# Residue chemistry at the interface between a nanobody and a bacterial ketoacyl reductase

## The covered surface

The binder covers a mixed surface on its target. One helix presents nonpolar Met88, Val91, Ala92 and Ile95 alongside acidic Glu89 and Glu93. Beside it lie the strand residues Ile9 to Leu12, the loop around Thr62 and Lys64, and the glycine-rich stretch Ser4 to Gly7. The target is a 3-oxoacyl-ACP reductase from an unclassified *Xenorhabdus*, possibly one domain of it; such enzymes carry out a reduction step in fatty acid synthesis. The structures and outcomes below are computed, not measured: each effect is inferred from how favourably a prediction model rates the interface.

Target sequence: MLKSGGGAIVNLSAVNGFVGIAGLSPYTVAKHGVIGLTKTAALEFACKNIRVNAVAPGYVSTPKVNELPEEVLHRFSNCHPMKRMAKMEEVAEFISFLLSGKSSFCTRGIYPVDGGYLSQ

The binder is a nanobody, numbered sequentially along the chain shown rather than by an antibody scheme.

Starting binder sequence: QVKLEESGGGLVQAGGSLRLSCAASERTSGVRVMAWFRQAPGAEREFVAVINASSGRPYYADSVKGRFTISRDNAKVTVYLQMNNLKREDTAVYFCAVLDIFERSGFIDILDYWGQGTQVTVSS

Predicted starting complex, target first:
């Protein structure tokens, strides 16, 4: 999360900020909490022209995730209608957009980067 | 803990050029977003430019588009801001920021770092 004073803050949630996944209660609570924090901070900072948003990725391909068995990677990919995991780069690109002036009227936004995960 | 060091600021005449540098103390194994912000006296800090260090894709504030260029080195440790055709309204303290997106325990996480700032003054 980039600190205030830059005109934009981007928090990291996940699909677990909207839905639960069995066996991941502390993670799910934390990611729901990020959404609540984002909403409250956006209201508090709007008068200072500081935008506060969150990105909520689905499964993200990382070096350690990619070490998992192919069968597991296939299951993760299939969780998304787009039938693949997000790249870390795709999350970074959306964060860059939310930090930029191209998103100047976006605040309190909780933006899935989830390949359609949350539409099912 | 990543530390950031800005350099390259100073006094320059309107129409001139400066090149800012900001070096991170560590490389990242993940994905890095690097940015410049500025704060003029009595004003709020404002966005200047951002670059995705891997893809090289930049975004610029409208006020600097076409005059400023953000870039980074191959190691993705140093971010640069080439400032051309400087104007009096570009006078500010310039801050670099680095956001690292990395893996922890099978999930991604984000950490951000800020420099202490470097003064740019554009005269006449």
């Amino acid at each position: 999360m980039l600190k205030s004073g830059g005109g934009a803050i981007v928090n990291l949630s996940a699909v677990n900020g909207f839905v639960g996944i069995a066996g991941l209660s502390p993670y799910t609570v934390a990611k729901h909490g990020v959404i609540g924090l984002t909403k409250t901070a956006a209201l508090e900072f709007a008068c200072k022209n500081i935008r506060v948003n969150a990105v909520a990725p689905g499964y993200v391909s990382t070096p350690k995730v990619n070490e998992l068995p192919e069968e597991v990677l296939h299951r993760f990919s299939n969780c998304h209608p787009m039938k693949r995991m997000a790249k870390m780069e795709e999350v970074a690109e959306f964060i860059s957009f939310l930090l930029s002036g191209k998103s100047s009227f976006c605040t309190r936004g909780i933006y899935p980067v989830d390949g359609g995960y949350l539409s099912q | 803990q990543v530390k950031l060091e800005e350099s390259g600021g100073g006094l320059v005449q309107a129409g001139g050029s400066l090149r800012l540098s900001c070096a991170a103390s560590e490389r990242t194994s993940g994905v890095r977003v690097m940015a410049w912000f500025r704060q003029a006296p009595g004003a709020e800090r404002e966005f200047v430019a951002v670059i995705n260090a891997s893809s090289g894709r930049p975004y610029y504030a409208d006020s600097v588009k076409g005059r400023f260029t953000i870039s980074r080195d191959n190691a993705k440790v140093t971010v640069y801001l080439q400032m051309n055709n400087l104007k009096r309204e570009d006078t500010a303290v310039y801050f670099c920021a680095v956001l690292d997106i990395f893996e922890r325990s099978g999930f991604i996480d984000i950490l951000d770092y800020w420099g202490q700032g470097t003064q740019v003054t554009v005269s006449s």

In each round, substitutions are made in the parent sequence, the best design so far.

## The CDR3 flank and the CDR1 contact

The first round combines I101V/D112R, both in CDR3. The binder's Ile101 packs against target Ala92 and Ile95, while its Asp112 touches Met1 and Leu2 and hydrogen-bonds to the backbone of Lys3. Introducing I101V/D112R into the binder is predicted to raise its affinity for the target, and the pair becomes the new parent sequence. Val101 makes only light contact with the helix, but Arg112 hydrogen-bonds to target Asn11 and to the backbone of Val10. These polar contacts may account for the gain, though the two changes are not separated.

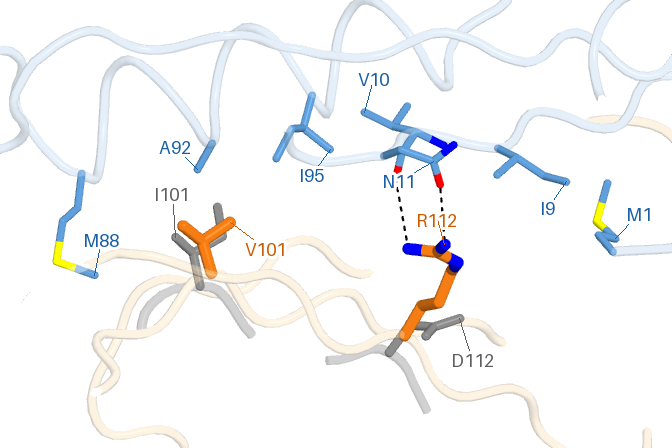
Close-up of I101V/D112R, with the old side chains in gray, the new ones in orange and target residues Met1, Ile9, Val10, Asn11, Met88, Ala92 and Ile95 in blue. Throughout, dashed lines are the polar contacts of just the one model drawn; the description keeps to bonds found in a majority of the models.

The next round is V31H/N52R. Val31, in CDR1, packs on target Met88, Glu89 and Ala92; Asn52, in CDR2, hydrogen-bonds to Glu89 and Glu93. In the model, V31H/N52R renders the binder less sticky toward the target, so the parent stays. His31 loses Ala92, and Arg52 forms a salt bridge with Glu93 but gives up the bond to Glu89. Histidine's polarity may suit the nonpolar part of this contact poorly.

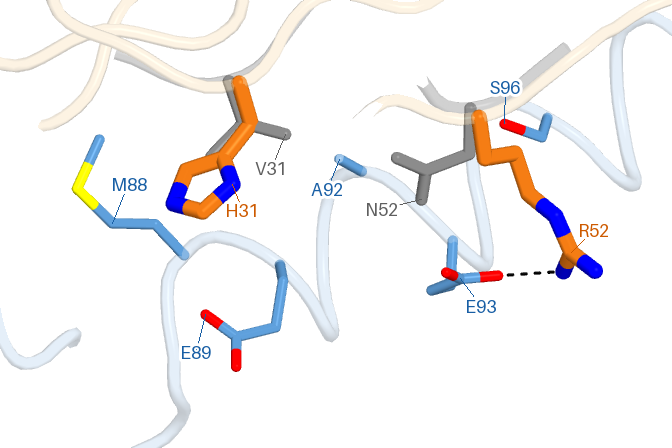
Close-up of V31H/N52R, with target residues Met88, Glu89, Ala92, Glu93 and Ser96.

V31F/L99M follows. Val31 has the contacts just described, and the binder's Leu99, in CDR3, packs on the target's own Leu99. Bearing these substitutions, the binder is predicted to bind the target far more weakly, and they are dropped. Phe31 keeps Met88 and Glu89 but loses Ala92, while Met99 reaches both Ile95 and Leu99 of the target. Asn52 also loses its bond to Glu89. The large ring may fit poorly beside small Ala92.

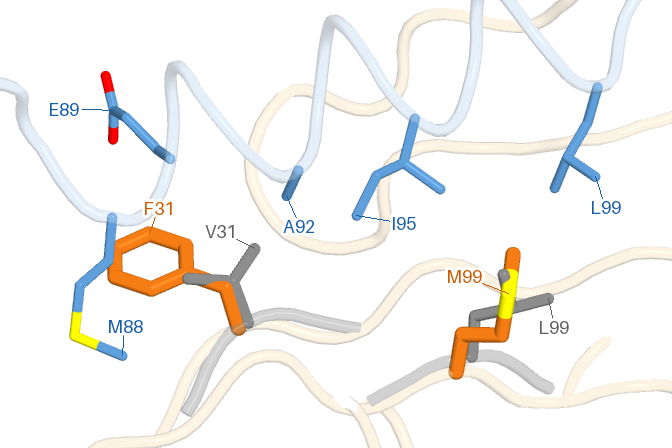
Close-up of V31F/L99M, with target residues Met88, Glu89, Ala92, Ile95 and Leu99.

V31L/F102S revisits Val31 and adds a change at CDR3 Phe102, which only grazes target Met88. In terms of predicted binding, the pair is a large step backward from the parent sequence, which is retained. Neither new side chain keeps a steady contact. Leucine is as nonpolar as valine, so polarity at position 31 does not explain the loss; the exchange of an aromatic ring for small, polar serine may contribute.

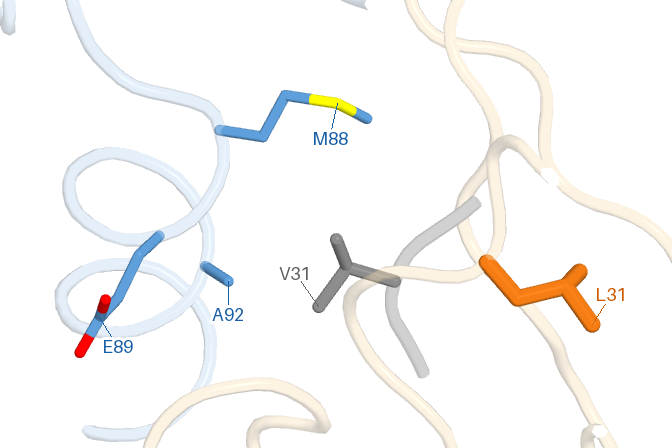
Close-up of V31L, with target residues Met88, Glu89 and Ala92.

## CDR2 beside the acidic helix, and the CDR3 core

N52E/S55D places two acids in CDR2. Asn52 hydrogen-bonds to target Glu89 and Glu93, and Ser55 lies lightly against Glu93. Computed against the parent sequence, the outcome is strongly negative for binding, and the parent stands. The model cannot place the variant with confidence, so no new contacts can be read. Repulsion between the added acids and the two glutamates is a plausible cause.

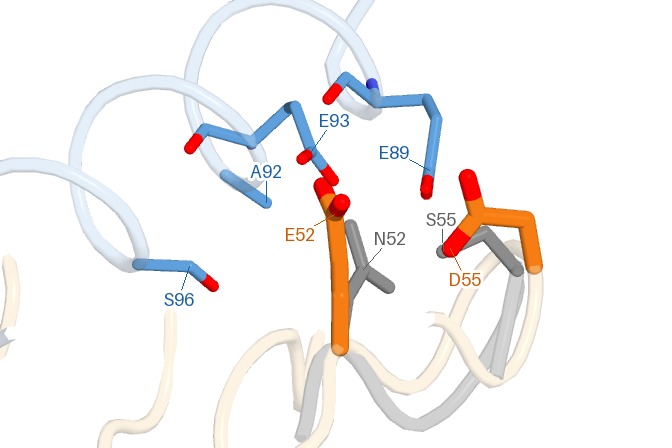
Close-up of N52E/S55D, the variant laid onto the earlier design's pose, with target residues Glu89, Ala92, Glu93 and Ser96.

V33H/V101W/I110F changes three nonpolar residues. Val33, in CDR1, packs on target Ala92 and Ser96; Val101 lightly touches Met88, Ala92 and Ile95; Ile110 packs on Leu12 and Ile95. Introducing the three together is predicted to lower affinity for the target sharply, and none is kept. The binding pose becomes uncertain. The bulk of the new aromatic rings may be hard to accommodate, but the round cannot single out one position.

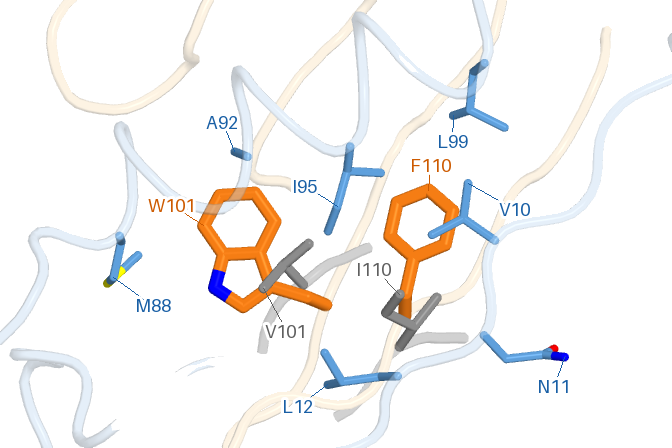
Close-up of V33H/V101W/I110F, with target residues Val10, Asn11, Leu12, Met88, Ala92, Ile95 and Leu99.

V101M/E103S/I108E also falls within CDR3. Besides the light contacts of Val101, Glu103 hydrogen-bonds to target Thr62 and to the backbone of Lys64, and Ile108 packs on Leu12, Val60 and Val91. The model renders this binder much less sticky toward the target, leaving the parent unchanged. Again the pose cannot be trusted in detail. A charged glutamate at position 108 would face nonpolar surroundings, a likely though unisolated burden.

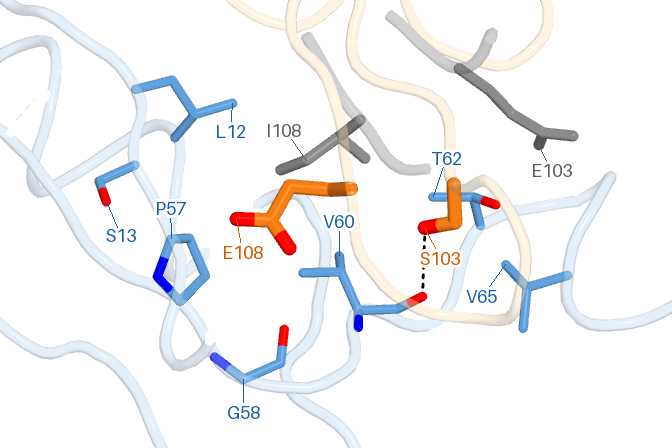
Close-up of V101M/E103S/I108E, with target residues Leu12, Ser13, Pro57, Gly58, Val60, Thr62 and Val65.

V31K/D109I pairs Val31, on Met88, Glu89 and Ala92 of the target, with Asp109, which barely reaches Leu12. Bearing both substitutions, the binder is predicted to bind far less strongly, and the parent is kept. No reliable arrangement emerges. Lysine's charge may be poorly matched to Met88 and Ala92, even with Glu89 nearby.

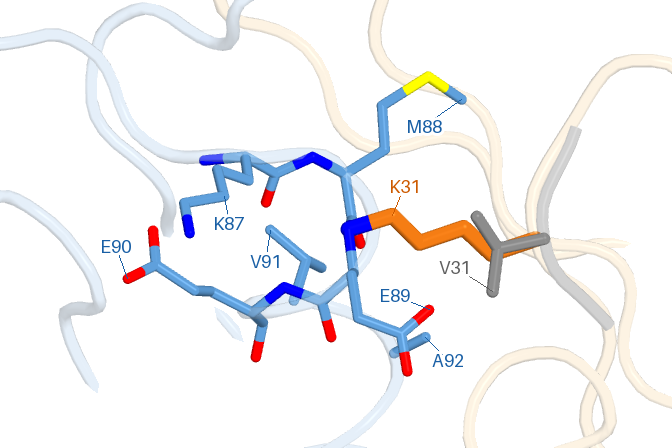
Close-up of V31K, the variant laid onto the earlier design's pose, with target residues Lys87, Met88, Glu89, Glu90, Val91 and Ala92.

V33I/V101T makes two smaller changes. Val33 packs on target Ala92 and Ser96, and Val101 rests lightly on Met88, Ala92 and Ile95. In terms of predicted binding, this is a large step backward, and neither change is carried forward. Ile33 trades Ser96 for Ile95, while Thr101 retains only a light touch on Met88. Binder Asp109 gains a salt bridge with target Lys31, without evident benefit. Threonine's added polarity may be unfavorable here.

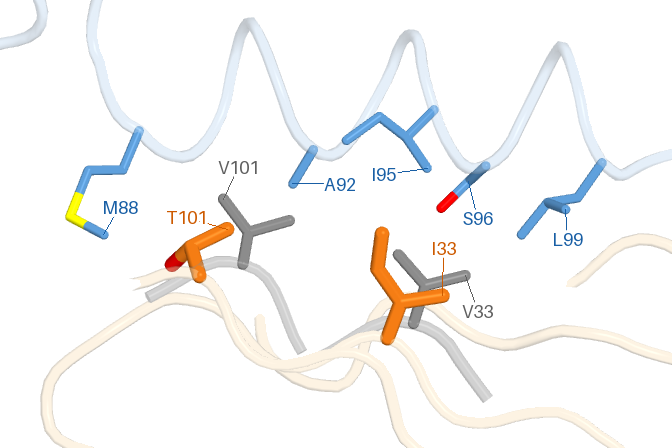
Close-up of V33I/V101T, with target residues Met88, Ala92, Ile95, Ser96 and Leu99.

## The Tyr27 contact and the rim of CDR2

L99I/F107D alters two CDR3 residues: binder Leu99, which packs on target Leu99, and Phe107, which packs on target Tyr27. Computed against the parent sequence, the outcome is positive for binding, and both substitutions enter the new parent. Ile99 now touches target Ile95 as well as Leu99. Asp107 still packs on Tyr27 and also hydrogen-bonds to it, an interaction that phenylalanine's side chain cannot offer and a possible source of the gain.

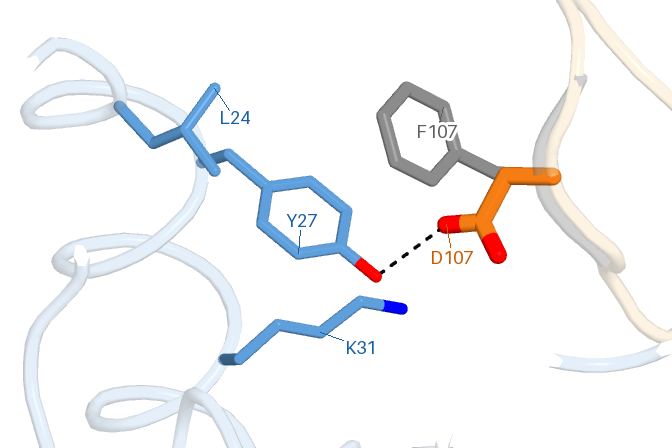
Close-up of F107D, with target residues Leu24, Tyr27 and Lys31.

V31L/R57Y returns to Val31 and its three helix contacts, together with CDR2 Arg57, which packs on target Glu93 and forms a salt bridge with it. Introducing the pair is predicted to keep affinity about the same, and the parent is not replaced. Leu31 retains all three contacts, as a similarly nonpolar residue might. Tyr57 merely brushes Glu93; the contacts do not clearly explain why losing the salt bridge costs so little.

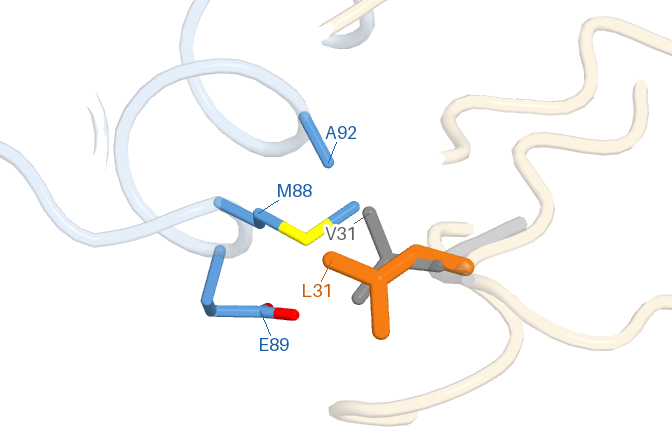
Close-up of V31L, with target residues Met88, Glu89 and Ala92.

S54E/D100V/F102Y touches the rim. Ser54, in CDR2, grazes target Glu89; Asp100, in CDR3, has no steady contact; Phe102 grazes Met88. In the model, the three together render the binder stickier toward the target, and all are carried forward. Glu54 sits near Glu89 with like charge, Val100 remains without contact, and Tyr102 still only grazes Met88. Elsewhere, Val33 adds Ile95 and Arg112 regains a bond to Asn11, but Asn52 loses its bond to Glu89. The direct contacts do not explain the gain.

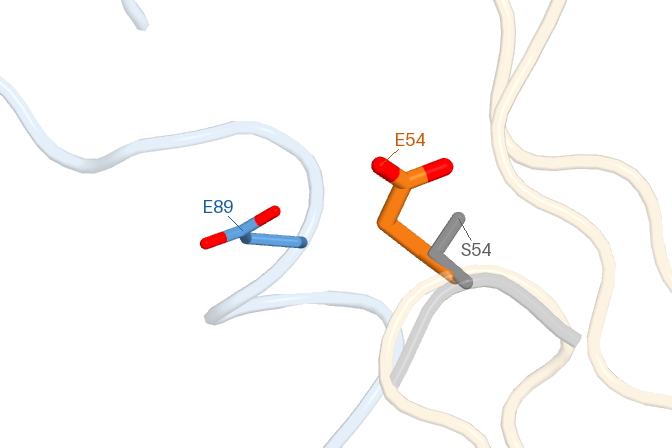
Close-up of S54E, with target residue Glu89.

## CDR1, the Tyr27 contact and the CDR3 flank

V31I/D107F changes Val31, still on Met88, Glu89 and Ala92, and Asp107, which packs on and hydrogen-bonds to target Tyr27. Bearing both, the binder is predicted to bind with about the same strength, so the parent remains. Ile31 preserves every contact of valine, in keeping with its similar chemistry. Phe107 still packs on Tyr27 but loses the hydrogen bond; new framework contacts with target Ala8 and Asn49 may compensate.

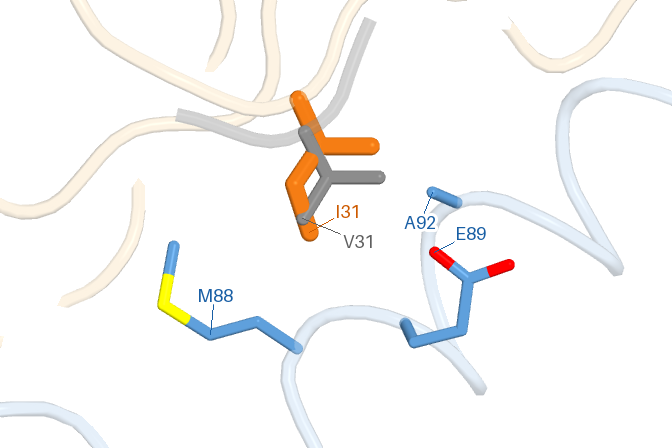
Close-up of V31I, with target residues Met88, Glu89 and Ala92.

V31Y/I110L/R112V joins Val31 to two CDR3 positions. Ile110 packs on target Asn11 and Leu12, and Arg112 hydrogen-bonds to Asn11 and the backbone of Val10. In terms of predicted binding, the trio is a large step backward from the parent sequence, which stays. Tyr31 loses Ala92, Leu110 exchanges Asn11 for Ile95, and Val112 only skims Met1 and Leu2. Valine's side chain cannot replace arginine's hydrogen bonds, a likely part of the loss.

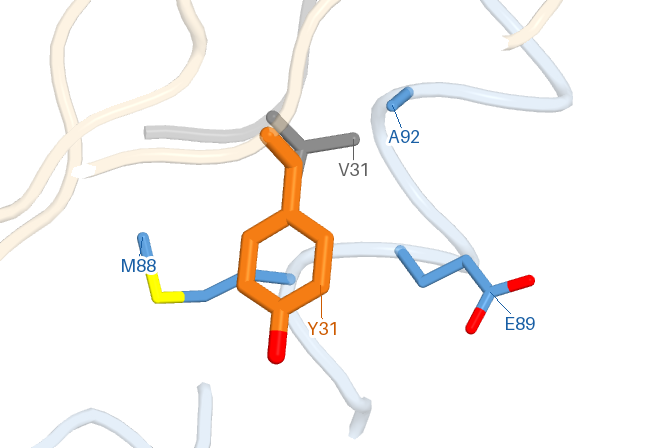
Close-up of V31Y, with target residues Met88, Glu89 and Ala92.

R57Q/D109Y replaces Arg57, with its salt bridge to target Glu93, and Asp109, which lightly touches Leu12. Computed against the parent sequence, the outcome is strongly negative for binding, and neither is adopted. The binder shifts on the surface, and neither new residue finds a steady contact. Neutral glutamine cannot form the salt bridge, but R57Y also lost it without a net penalty, so this alone is not a sufficient explanation.

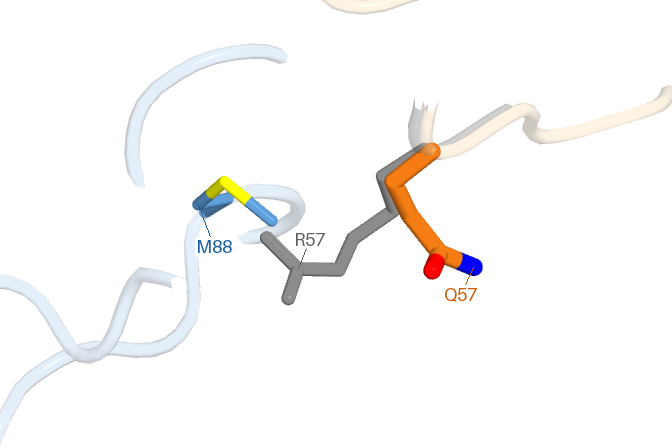
Close-up of R57Q, the old binder laid onto the new pose, with target residue Met88.

D107Y/R112D acts on Asp107, bound to target Tyr27, and Arg112, bound to Asn11 and the backbone of Val10. Introducing both is predicted to lower affinity greatly, and the parent persists. Tyr107 packs on Tyr27 without the hydrogen bond, while Asp112 forms a salt bridge with target Lys3. That new charge pair apparently does not make up for the contacts lost with arginine, though the round does not separate the two sites.

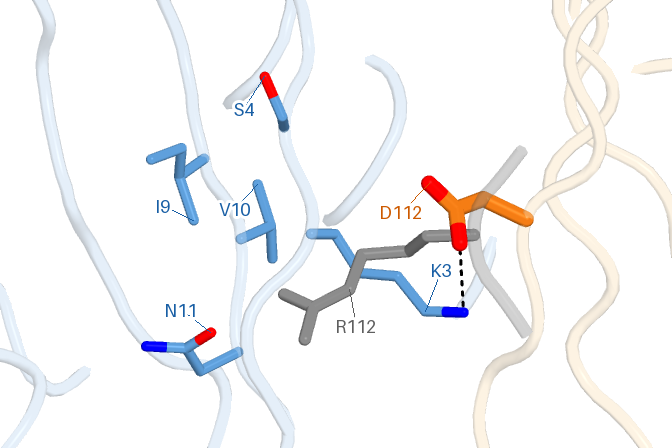
Close-up of R112D, with target residues Lys3, Ser4, Ile9, Val10 and Asn11.

I99V/E103R changes binder Ile99, which packs on target Ile95 and Leu99, and Glu103, which hydrogen-bonds to Thr62 and the backbones of Lys64 and Val65. The model renders this binder less sticky toward the target, and the parent is unchanged. Val99 keeps only Ile95; Arg103 packs on Thr62 and Pro63 but makes no hydrogen bond. Placing a positive charge near target Lys64 may add to the cost.

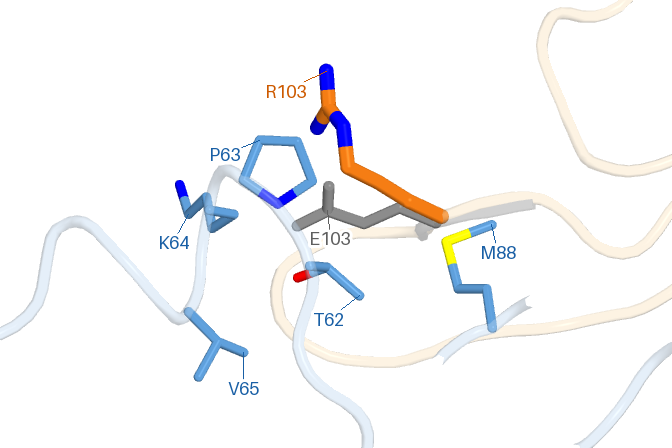
Close-up of E103R, with target residues Thr62, Pro63, Lys64, Val65 and Met88.

## The resulting complex and its requirements

The best design overall is the parent sequence established by S54E/D100V/F102Y, which also carries I101V/D112R and L99I/F107D. It is predicted to bind far better than the starting binder.

Final binder sequence: QVKLEESGGGLVQAGGSLRLSCAASERTSGVRVMAWFRQAPGAEREFVAVINAESGRPYYADSVKGRFTISRDNAKVTVYLQMNNLKREDTAVYFCAVIVVYERSGDIDILRYWGQGTQVTVSS

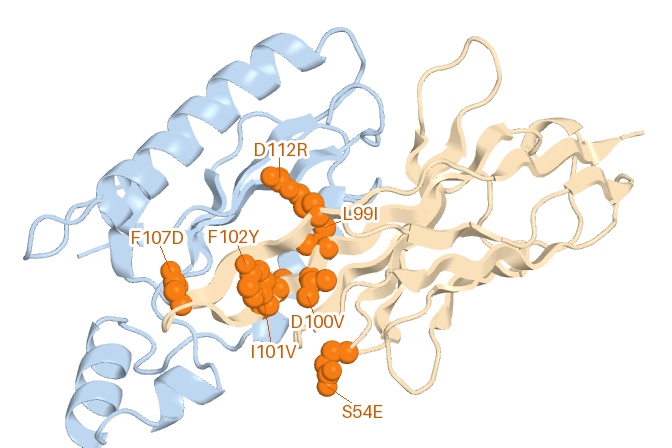
The whole final complex, with the target in pale blue, the binder in pale orange and the side chains that differ from the start shown as orange spheres.

For the helix, the predictions favor a compact nonpolar side chain at binder position 31. Valine serves well, and isoleucine and leucine can match it, although leucine fails in one combination; the aromatic and charged replacements all accompany losses. Valine at 33 and 101, and isoleucine at 99, 108 and 110, supply the rest of the nonpolar contact. Large aromatics or charge in this core are best avoided, with the caution that these changes were tested only in combination.

Polar residues hold the edges. Arginine at 112 is favored for its bonds to the Val10 backbone and Asn11: it arrives in a gain, and both rounds that remove it incur large losses. Glutamate at 103 suits Thr62 and the Lys64 backbone, and both rounds that replace it fare worse. Aspartate at 107 can bond to Tyr27, but phenylalanine there may do as well.

Near Glu89 and Glu93, asparagine at 52 is the safer choice. Arginine at 57 offers a salt bridge that the predictions do not show to be essential. Added acids at 52 and 55 coincide with a large loss, yet glutamate at 54 belongs to an improved combination, so negative charge here calls for caution rather than a strict ban.